# Mutations in a minibinder against a DUF1264 domain-containing protein

Target, a DUF1264 domain-containing protein from Sordariomyceta: MSPRAYLSLPEFADDEVRQCLLYDSAEKNARLIGIEYMVSPRIYESLPAEERKLWHSHVFEVKSGMLVMPNALPVPAAAWELAEKREMEQVIELYGKVYHLWQTDRGDKVPLGGPKLMTSFTADGQLDFDLVAERDKRFGTDHQLKKASRKDIPSPRVHPDADMAWSP

Starting binder: MDDDDDQREVYSKMRVIVTKTGPGSYRFRFFHGSRRIRDVTVDDDDDDDDVEVTVDAYHLHFH

A model of the two together, with the target as the first chain:
């Protein structure tokens, strides 16, 4: 067996597919609550139309300042903020598909039911930014400062098949 | 309890190897598990005074 069998997609570069584990806290013993796959626009556009409708864009998450990477000590804040911005320049181009596996927010003591496609927030009016402000207080982040610092990141066009959770 | 409370903080965890490559110069290597996802360089410098540390990091966002 190849040492890369579980990590490789034979026809894609490493930076074209991301496999992300989602947790309910920053703690070491946080619960695994979901999985997100992210793919490049090249891969996304090659998908069948019905598959494309399962995916969401990241433009709003990046440009609104909602998506942050809290500083990882002992890294100096200025260096980390530049690294974060460079990461946002990449993430803004990707499409994500997110499955919720354990709904800890409703109090499930074990992961109940089948996987559910999670909705992502992709435009103004979808997310309560009072929640983002409360997050900012706890982590010492500032979504409005991030919005301003990311203004010069070009916004890619979002494929019309994406973000269908917000289409009636 | 029903599912109408669906705006929650979500933590997409990663490991980052941070190498100081000189005064004010850093390289960041991001990983999900064992899979590297990208390299980022902040201020390219040829100084061989390297210090390397691994840190836990995450995207913090909402679903």
């Amino acid at each position: 067996m190849s040492p890369r069998a579980y990590l490789s997609l034979p026809e894609f570069a490493d930076d074209e597919v991301r496999q992300c584990l989602l947790y309910d806290s920053a703690e070491k013993n946080a619960r695994l609550i979901g999985i997100e796959y992210m793919v490049s626009p090249r891969i996304y556009e090659s998908l069948p139309a019905e598959e494309r409708k399962l995916w969401h864009s990241h433009v709003f998450e990046v440009k609104s300042g909602m998506l942050v990477m809290p500083n990882a000590l002992p890294v100096p804040a200025a260096a980390w903020e530049l690294a974060e911005k460079r990461e946002m320049e990449q993430v803004i181009e990707l499409y994500g598909k997110v499955y919720h596996l354990w709904q800890t927010d409703r109090g499930d003591k074990v992961p109940l039911g089948g996987p559910k496609l999670m909705t992502s927030f992709t435009a103004d009016g979808q997310l309560d930014f009072d929640l983002v402000a409360e997050r900012d207080k706890r982590f010492g982040t500032d979504h409005q400062l991030k919005k301003a610092s990311r203004k010069d990141i070009p916004s890619p066009r979002v494929h019309p098949d994406a973000d269908m959770a917000w289409s009636p | 309890m029903d599912d109408d409370d669906d705006q929650r903080e979500v933590y997409s965890k990663m490991r980052v190897i941070v190498t100081k490559t000189g005064p004010g110069s850093y390289r960041f290597r991001f990983f999900h598990g064992s899979r590297r996802i990208r390299d980022v360089t902040v201020d390219d410098d040829d100084d061989d005074d390297d210090v390397e540390v691994t840190v836990d990091a995450y995207h913090l966002h909402f679903h």

All structures and outcomes here are computational predictions, not measurements.

## p.Arg8Gln

In the p.Arg8Gln variant, predicted recognition of the target is intact. Binder Arg8 hydrogen-bonds to target His100 and Thr104 and forms a salt bridge with Asp105. Glutamine keeps the Thr104 bond and still lies against Asp105, which suggests that the charge is dispensable. The starting binder remains the reference.

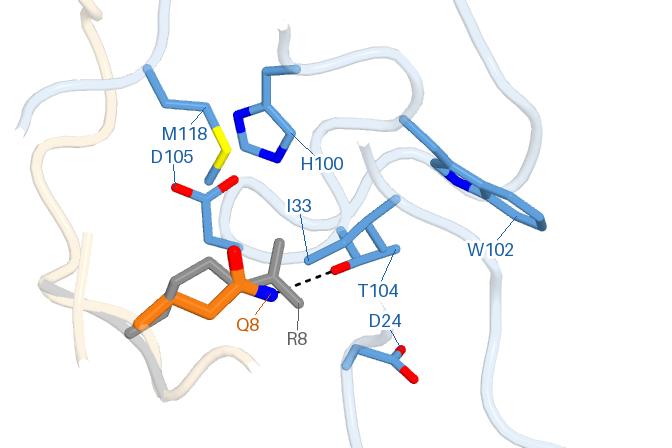
p.Arg8Gln near target His100, Thr104 and Asp105, with the old side chain in gray, the new one in orange and target residues in blue. Each close-up shows one of several predicted models, with close polar atoms joined by dashes; the text counts only contacts that most of the models share.

## p.Arg38Lys/p.Asp56Trp

Assuming the binder acquires p.Arg38Lys/p.Asp56Trp, the modelled complex is less stable. Lysine on the binder's third strand still touches target Gln90 but loses arginine's salt bridge to Glu87. Binder Trp56 only grazes target Leu73, so its large ring finds little to cover. Either mutation could be responsible, and neither is kept.

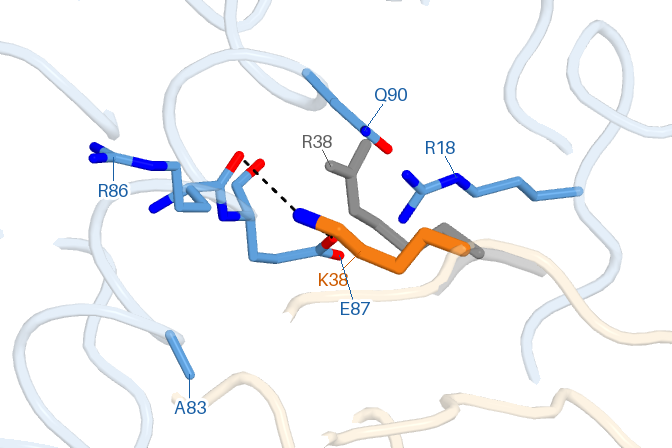
p.Arg38Lys with target Arg18, Glu87 and Gln90.

## p.Asp2Ser/p.Asp44Val

If we introduce p.Asp2Ser/p.Asp44Val, we see tighter predicted binding. Neither loop aspartate has a steady target contact, nor does the new Ser2. Binder Val44, however, rests on Ala78, Ala79 and Leu82 of a target helix. Covering this nonpolar patch is the likelier source of the gain, although it is not tested alone. This candidate becomes the reference.

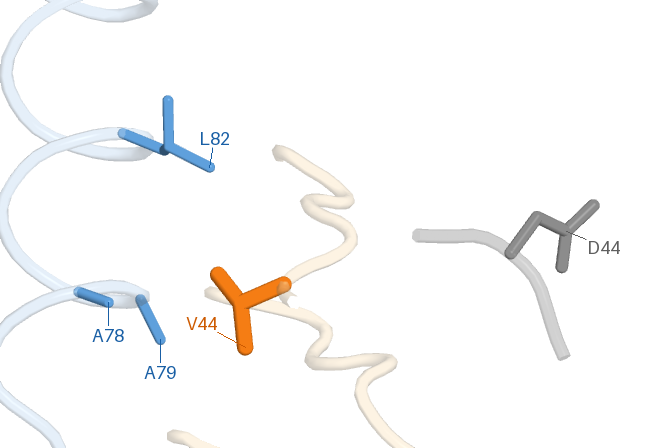
p.Asp44Val with target Ala78, Ala79 and Leu82, the old binder superposed on the new pose.

## p.Asp48Met

With p.Asp48Met, predicted recognition improves. Asp48, in a binder loop, hardly reaches target Pro76, whereas methionine packs against it, and binder Asp46 also gains contact there. A flexible, nonpolar side chain probably suits the proline ring better than a carboxylate does. The mutation joins the reference.

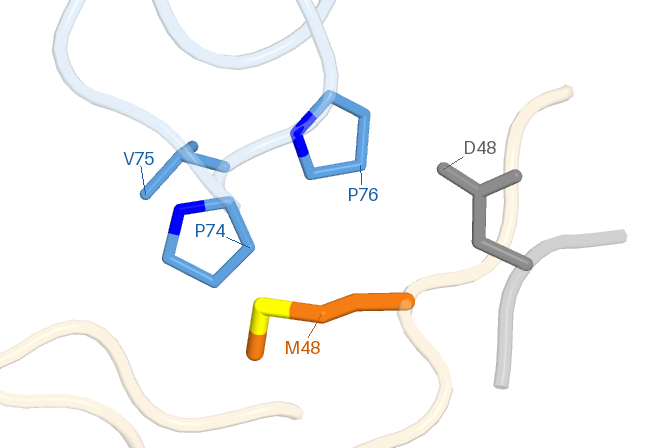
p.Asp48Met with target Pro74, Val75 and Pro76, the old binder superposed on the new pose.

## p.Lys13Arg/p.Ser34Asp

Once the binder acquires p.Lys13Arg/p.Ser34Asp, the complex is expected to be less stable. At binder position 13, on the first strand, arginine gives up lysine's contacts with target Ser25 and Ala26 and gains a backbone hydrogen bond with Leu21. Binder Arg8 also loses its His100 bond and Asp105 salt bridge, while position 34 has no steady contact before or after. These shifts do not single out a cause, and the reference stands.

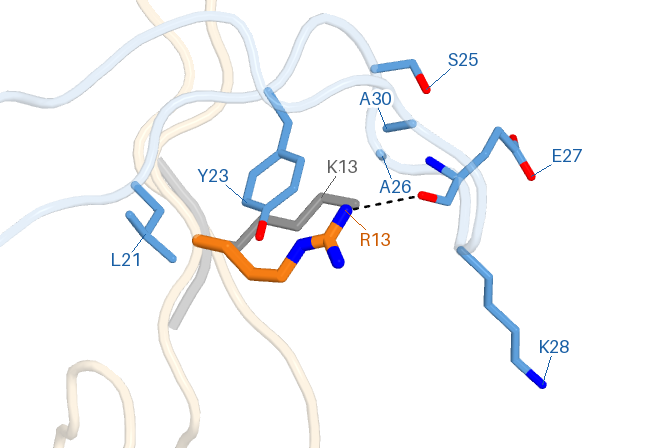
p.Lys13Arg with target Leu21, Tyr23, Ser25, Ala26 and Glu27.

## p.Tyr26Asp/p.Tyr58Leu

Introducing p.Tyr26Asp/p.Tyr58Leu gives far looser predicted binding. In the reference, binder Tyr26 lies on target Ala79, and binder Tyr58 on Ala26, Pro70 and Phe139. The candidate cannot be placed reliably on the target, so its contacts are unknown. Losing both rings from largely nonpolar surfaces is a plausible cause, and the pair is dropped.

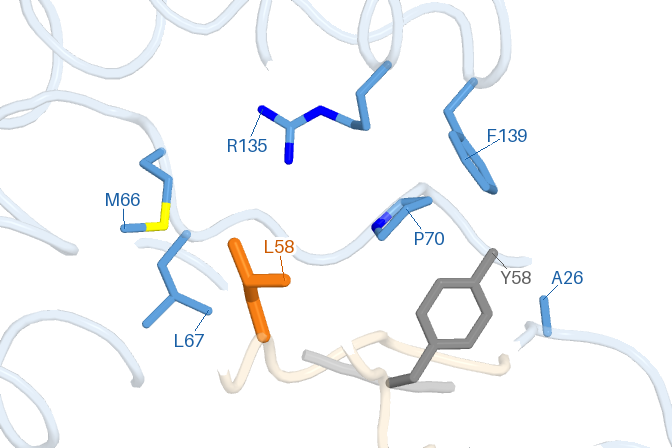
p.Tyr58Leu with target Ala26, Pro70 and Phe139, the variant superposed on the earlier design's pose.

## p.Val18Glu/p.Tyr26Ser

In the p.Val18Glu/p.Tyr26Ser variant, predicted recognition is far poorer, again without a trustworthy pose. Glutamate puts a charge where binder Val18 meets target Val75, and serine removes the ring that covers target Ala79. Both candidates lacking Tyr26 fare badly, which hints that it matters, but each carries a second mutation. The reference is retained.

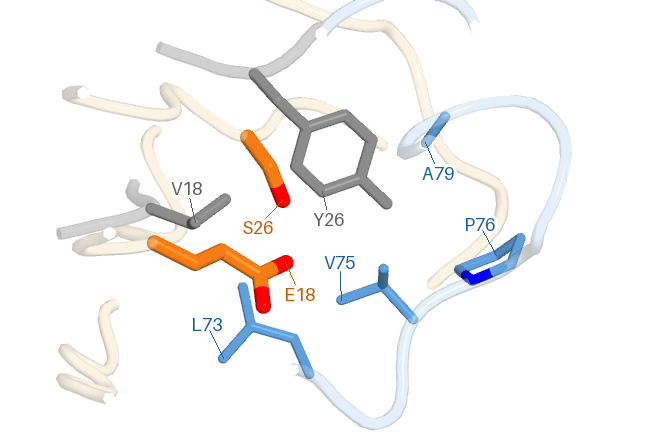
p.Val18Glu/p.Tyr26Ser with target Leu73, Val75, Pro76 and Ala79.

## p.Leu60Phe/p.His61Thr

Assuming the binder acquires p.Leu60Phe/p.His61Thr, the modelled complex loses stability. On the binder's fourth strand, Phe60 keeps leucine's backbone pairing with target Val68 and its packing on Pro70, Arg135 and Phe139. Thr61, like histidine, bonds to target Glu61 and touches Leu67. Local contacts thus leave the decline unexplained, though binder Arg8 and Lys13 lose some of theirs farther away. Neither mutation is kept.

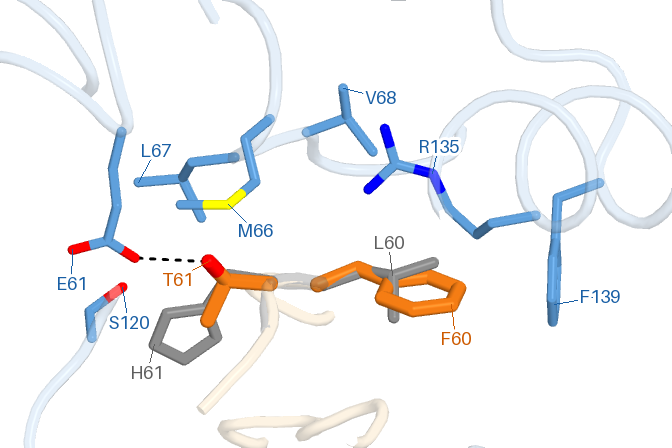
p.Leu60Phe/p.His61Thr with target Glu61, Leu67, Val68, Arg135 and Phe139.

## p.Ser34Asp/p.Val51Asp

If we introduce p.Ser34Asp/p.Val51Asp, predicted binding tightens. Both positions lie in binder loops and lack steady target contacts before and after, so the contacts do not account for the gain. Aspartate may simply suit these loops, an indirect effect that remains conjecture. Both mutations enter the reference.

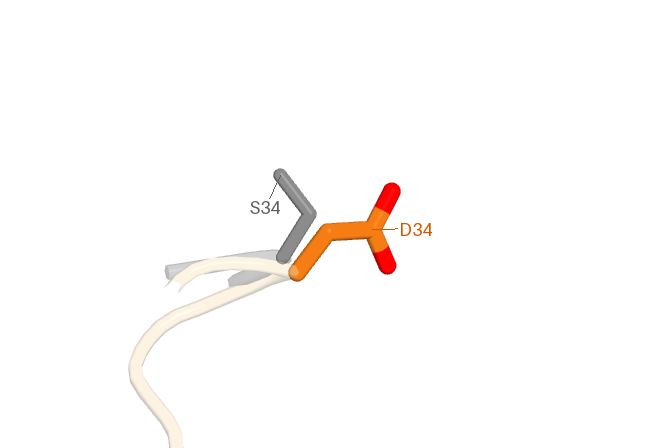
p.Ser34Asp, with no target residue close enough to be drawn.

## p.Lys13Arg/p.Arg35Gln

With p.Lys13Arg/p.Arg35Gln, predicted recognition is essentially unchanged. Binder Arg13 again trades target Ser25 and Ala26 for a backbone bond with Leu21. Binder Arg35 only brushes target Val17, whereas glutamine touches Tyr6 and bonds to the backbone of Val17 and Gln19. Arg13 is therefore tolerated in this setting and cannot be assumed to explain the earlier decline. The reference stays.

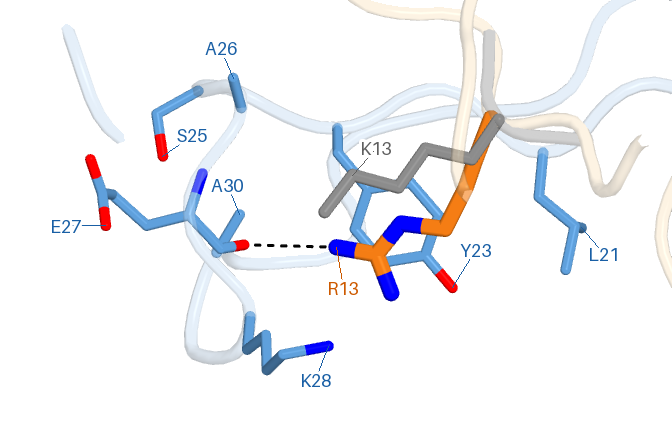
p.Lys13Arg with target Leu21, Tyr23, Ser25, Ala26 and Glu27.

## p.Arg35Gln

When the binder acquires p.Arg35Gln alone, the complex is expected to be about as stable as before. This time binder Gln35 has no steady target contact. Its bonds in the preceding candidate thus appear to depend on context, and arginine's marginal contact with target Val17 seems to contribute little. The mutation is not adopted.

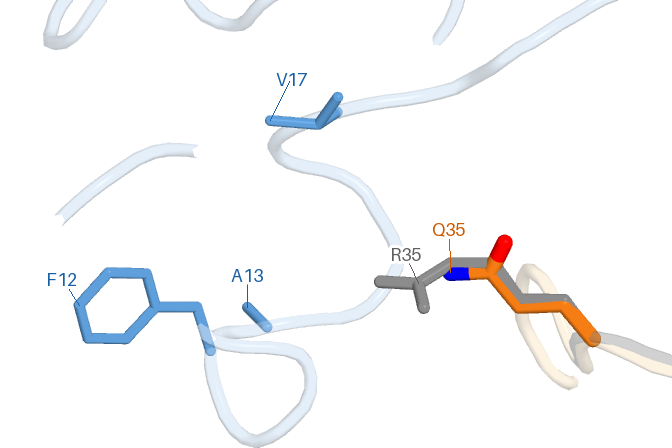
p.Arg35Gln with target Phe12, Ala13 and Val17.

## p.Asp5Lys/p.His63Met

Introducing p.Asp5Lys/p.His63Met leaves predicted binding steady. Binder position 5 has no lasting target contact with either charge. At the binder's C terminus, methionine keeps histidine's packing on target Val98 and Met118 but loses the hydrogen bonds to Thr119 and Ser120. Nonpolar contact may be enough here. The reference is unchanged.

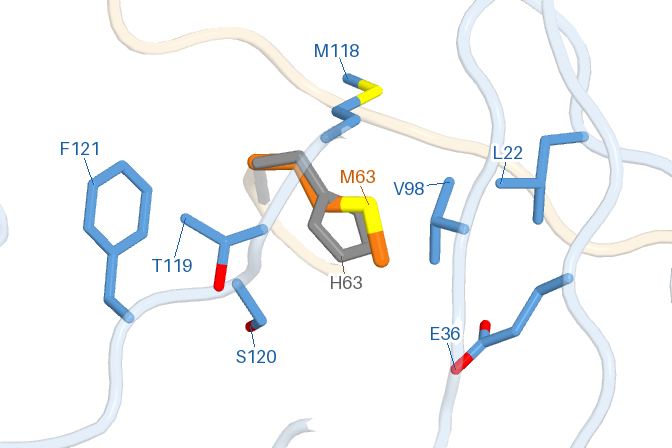
p.His63Met with target Val98, Met118, Thr119 and Ser120.

## p.Arg8Lys/p.Glu9Asp

In the p.Arg8Lys/p.Glu9Asp variant, predicted recognition is poorer, although both charges are conserved. Binder Lys8 touches target Asp105 without the salt bridge or the bonds to His100 and Thr104. The shorter binder Asp9 keeps the salt bridge to target Arg138 but no longer packs on Arg135, and binder His63 loses its bonds to Thr119 and Ser120. Since Gln8 is tolerated, hydrogen-bond geometry and reach may matter more than charge. The pair is discarded.

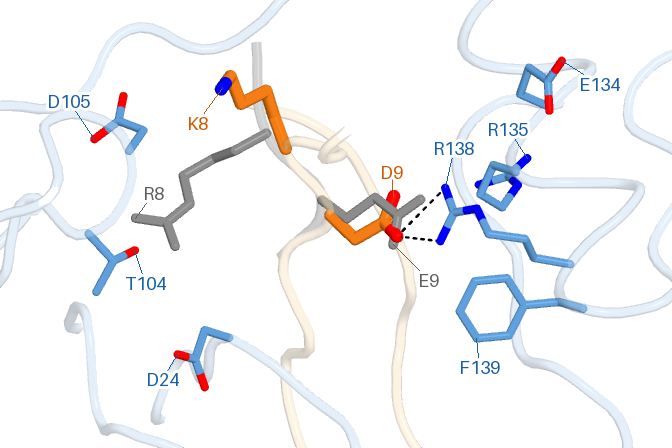
p.Arg8Lys/p.Glu9Asp with target Thr104, Asp105, Arg135 and Arg138.

## p.Asp4Ile/p.Phe28Tyr

Assuming the binder acquires p.Asp4Ile/p.Phe28Tyr, the modelled complex is much less stable. Binder position 4 has no steady target contact either way. On the second strand, Tyr28 keeps phenylalanine's packing on target Val75, Ala79, Trp80 and Ala83 and adds hydrogen bonds to the backbone of Ala79 and Trp80. Burying a hydroxyl against this nonpolar helix face may cost more than those bonds return, but an effect of Ile4 is not excluded. The reference stands.

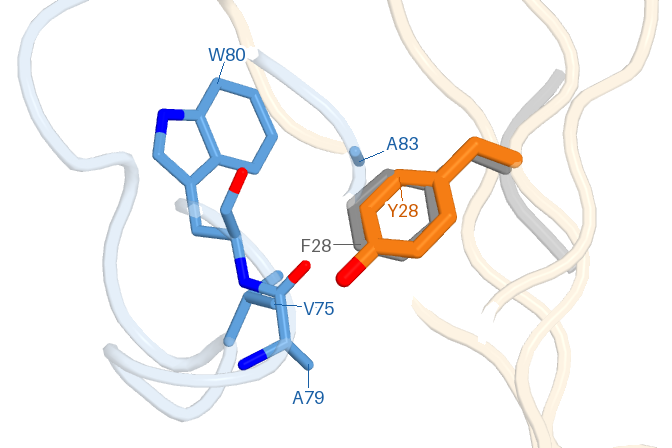
p.Phe28Tyr with target Val75, Ala79, Trp80 and Ala83.

## p.Ala57Glu/p.His59Asn

If we introduce p.Ala57Glu/p.His59Asn, we see looser predicted binding. Binder Glu57 still touches target Trp80, but brings a charge to the ring. Binder Asn59 keeps contact with target Leu67 while losing histidine's packing on Met69 and hydrogen bond to Glu87. Neighbouring binder Tyr58 also leaves target Pro70. Either mutation could weaken this stretch of the fourth strand, and neither is kept.

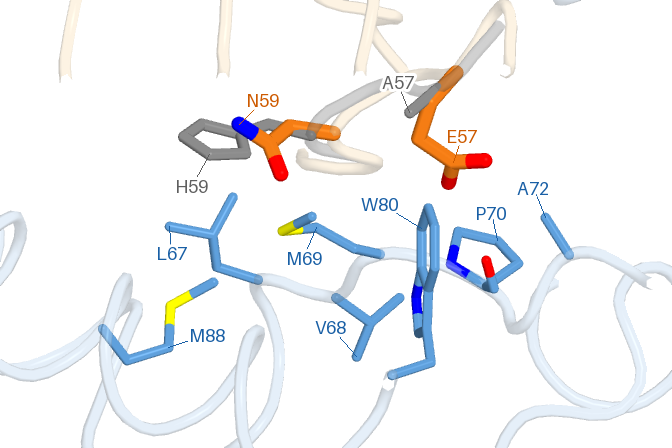
p.Ala57Glu/p.His59Asn with target Leu67, Met69, Pro70 and Trp80.

## p.Arg35Thr/p.Val53Leu

With p.Arg35Thr/p.Val53Leu, predicted recognition declines. Binder Thr35 has no steady target contact, while binder Leu53 extends valine's contact with target Pro74 to Val75. Elsewhere, binder Arg8 loses its bond to target Thr104, and binder Arg38 its bonds to Arg86 and Gln90. The bulkier leucine may shift the fit, but it is not tested alone. The reference is retained.

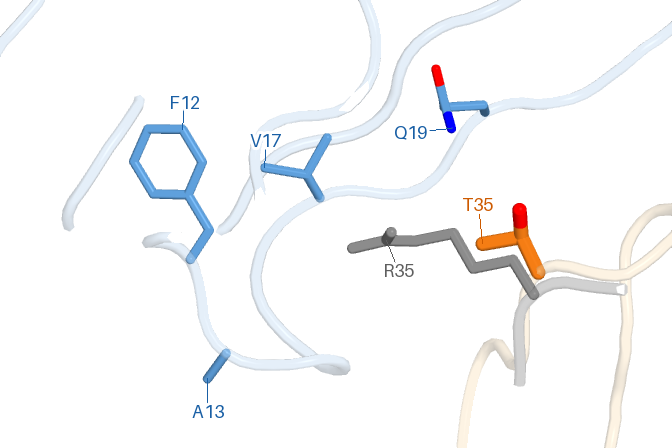
p.Arg35Thr with target Phe12, Ala13, Val17 and Gln19.

## The final design and what the predictions favor

The best design carries p.Asp2Ser/p.Ser34Asp/p.Asp44Val/p.Asp48Met/p.Val51Asp. It is predicted to bind far better than the starting binder, with a confidently modelled interface.

Final binder: MSDDDDQREVYSKMRVIVTKTGPGSYRFRFFHGDRRIRDVTVDVDDDMDDDEVTVDAYHLHFH

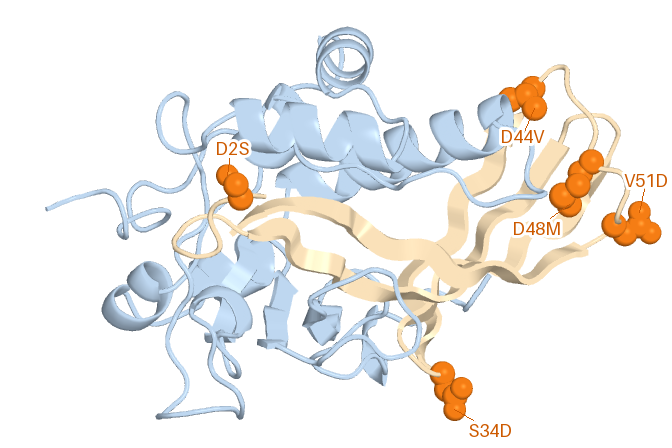
The final complex, with the target in pale blue, the binder in pale orange and side chains that differ from the start as orange spheres.

The predictions favor nonpolar coverage of the target from Pro74 to Ala83. Binder Val18, Tyr26 and Phe28 provide it from the strands, and Val44 and Met48 extend it from a loop. Only the benefit of Met48 is shown in isolation.

Binder Tyr11 and Leu60 pair their backbones with target Tyr23 and Val68. Binder Phe62 sits among target Met66, Phe121, Leu127 and Leu131, and binder Tyr58 covers Pro70 and Phe139. Tyr11 and Phe62 are never varied, so their importance is inferred from structure alone.

Among the binder's polar contacts, the predictions favor arginine or glutamine at 8 for target Thr104, glutamate at 9 for Arg135 and Arg138, and Arg38 and His59 for Glu87. Glutamine at 35 and methionine at 63 are tolerated, and aspartates at 34 and 51 help together without steady target contact.

The changes to avoid, all inferred from paired mutations, are charges or small polar residues at binder positions 18, 26 and 57, a hydroxyl on the ring at 28, loss of the ring at 58, and extra bulk at 53 or 60. Even conservative replacements are not reliably neutral against this target.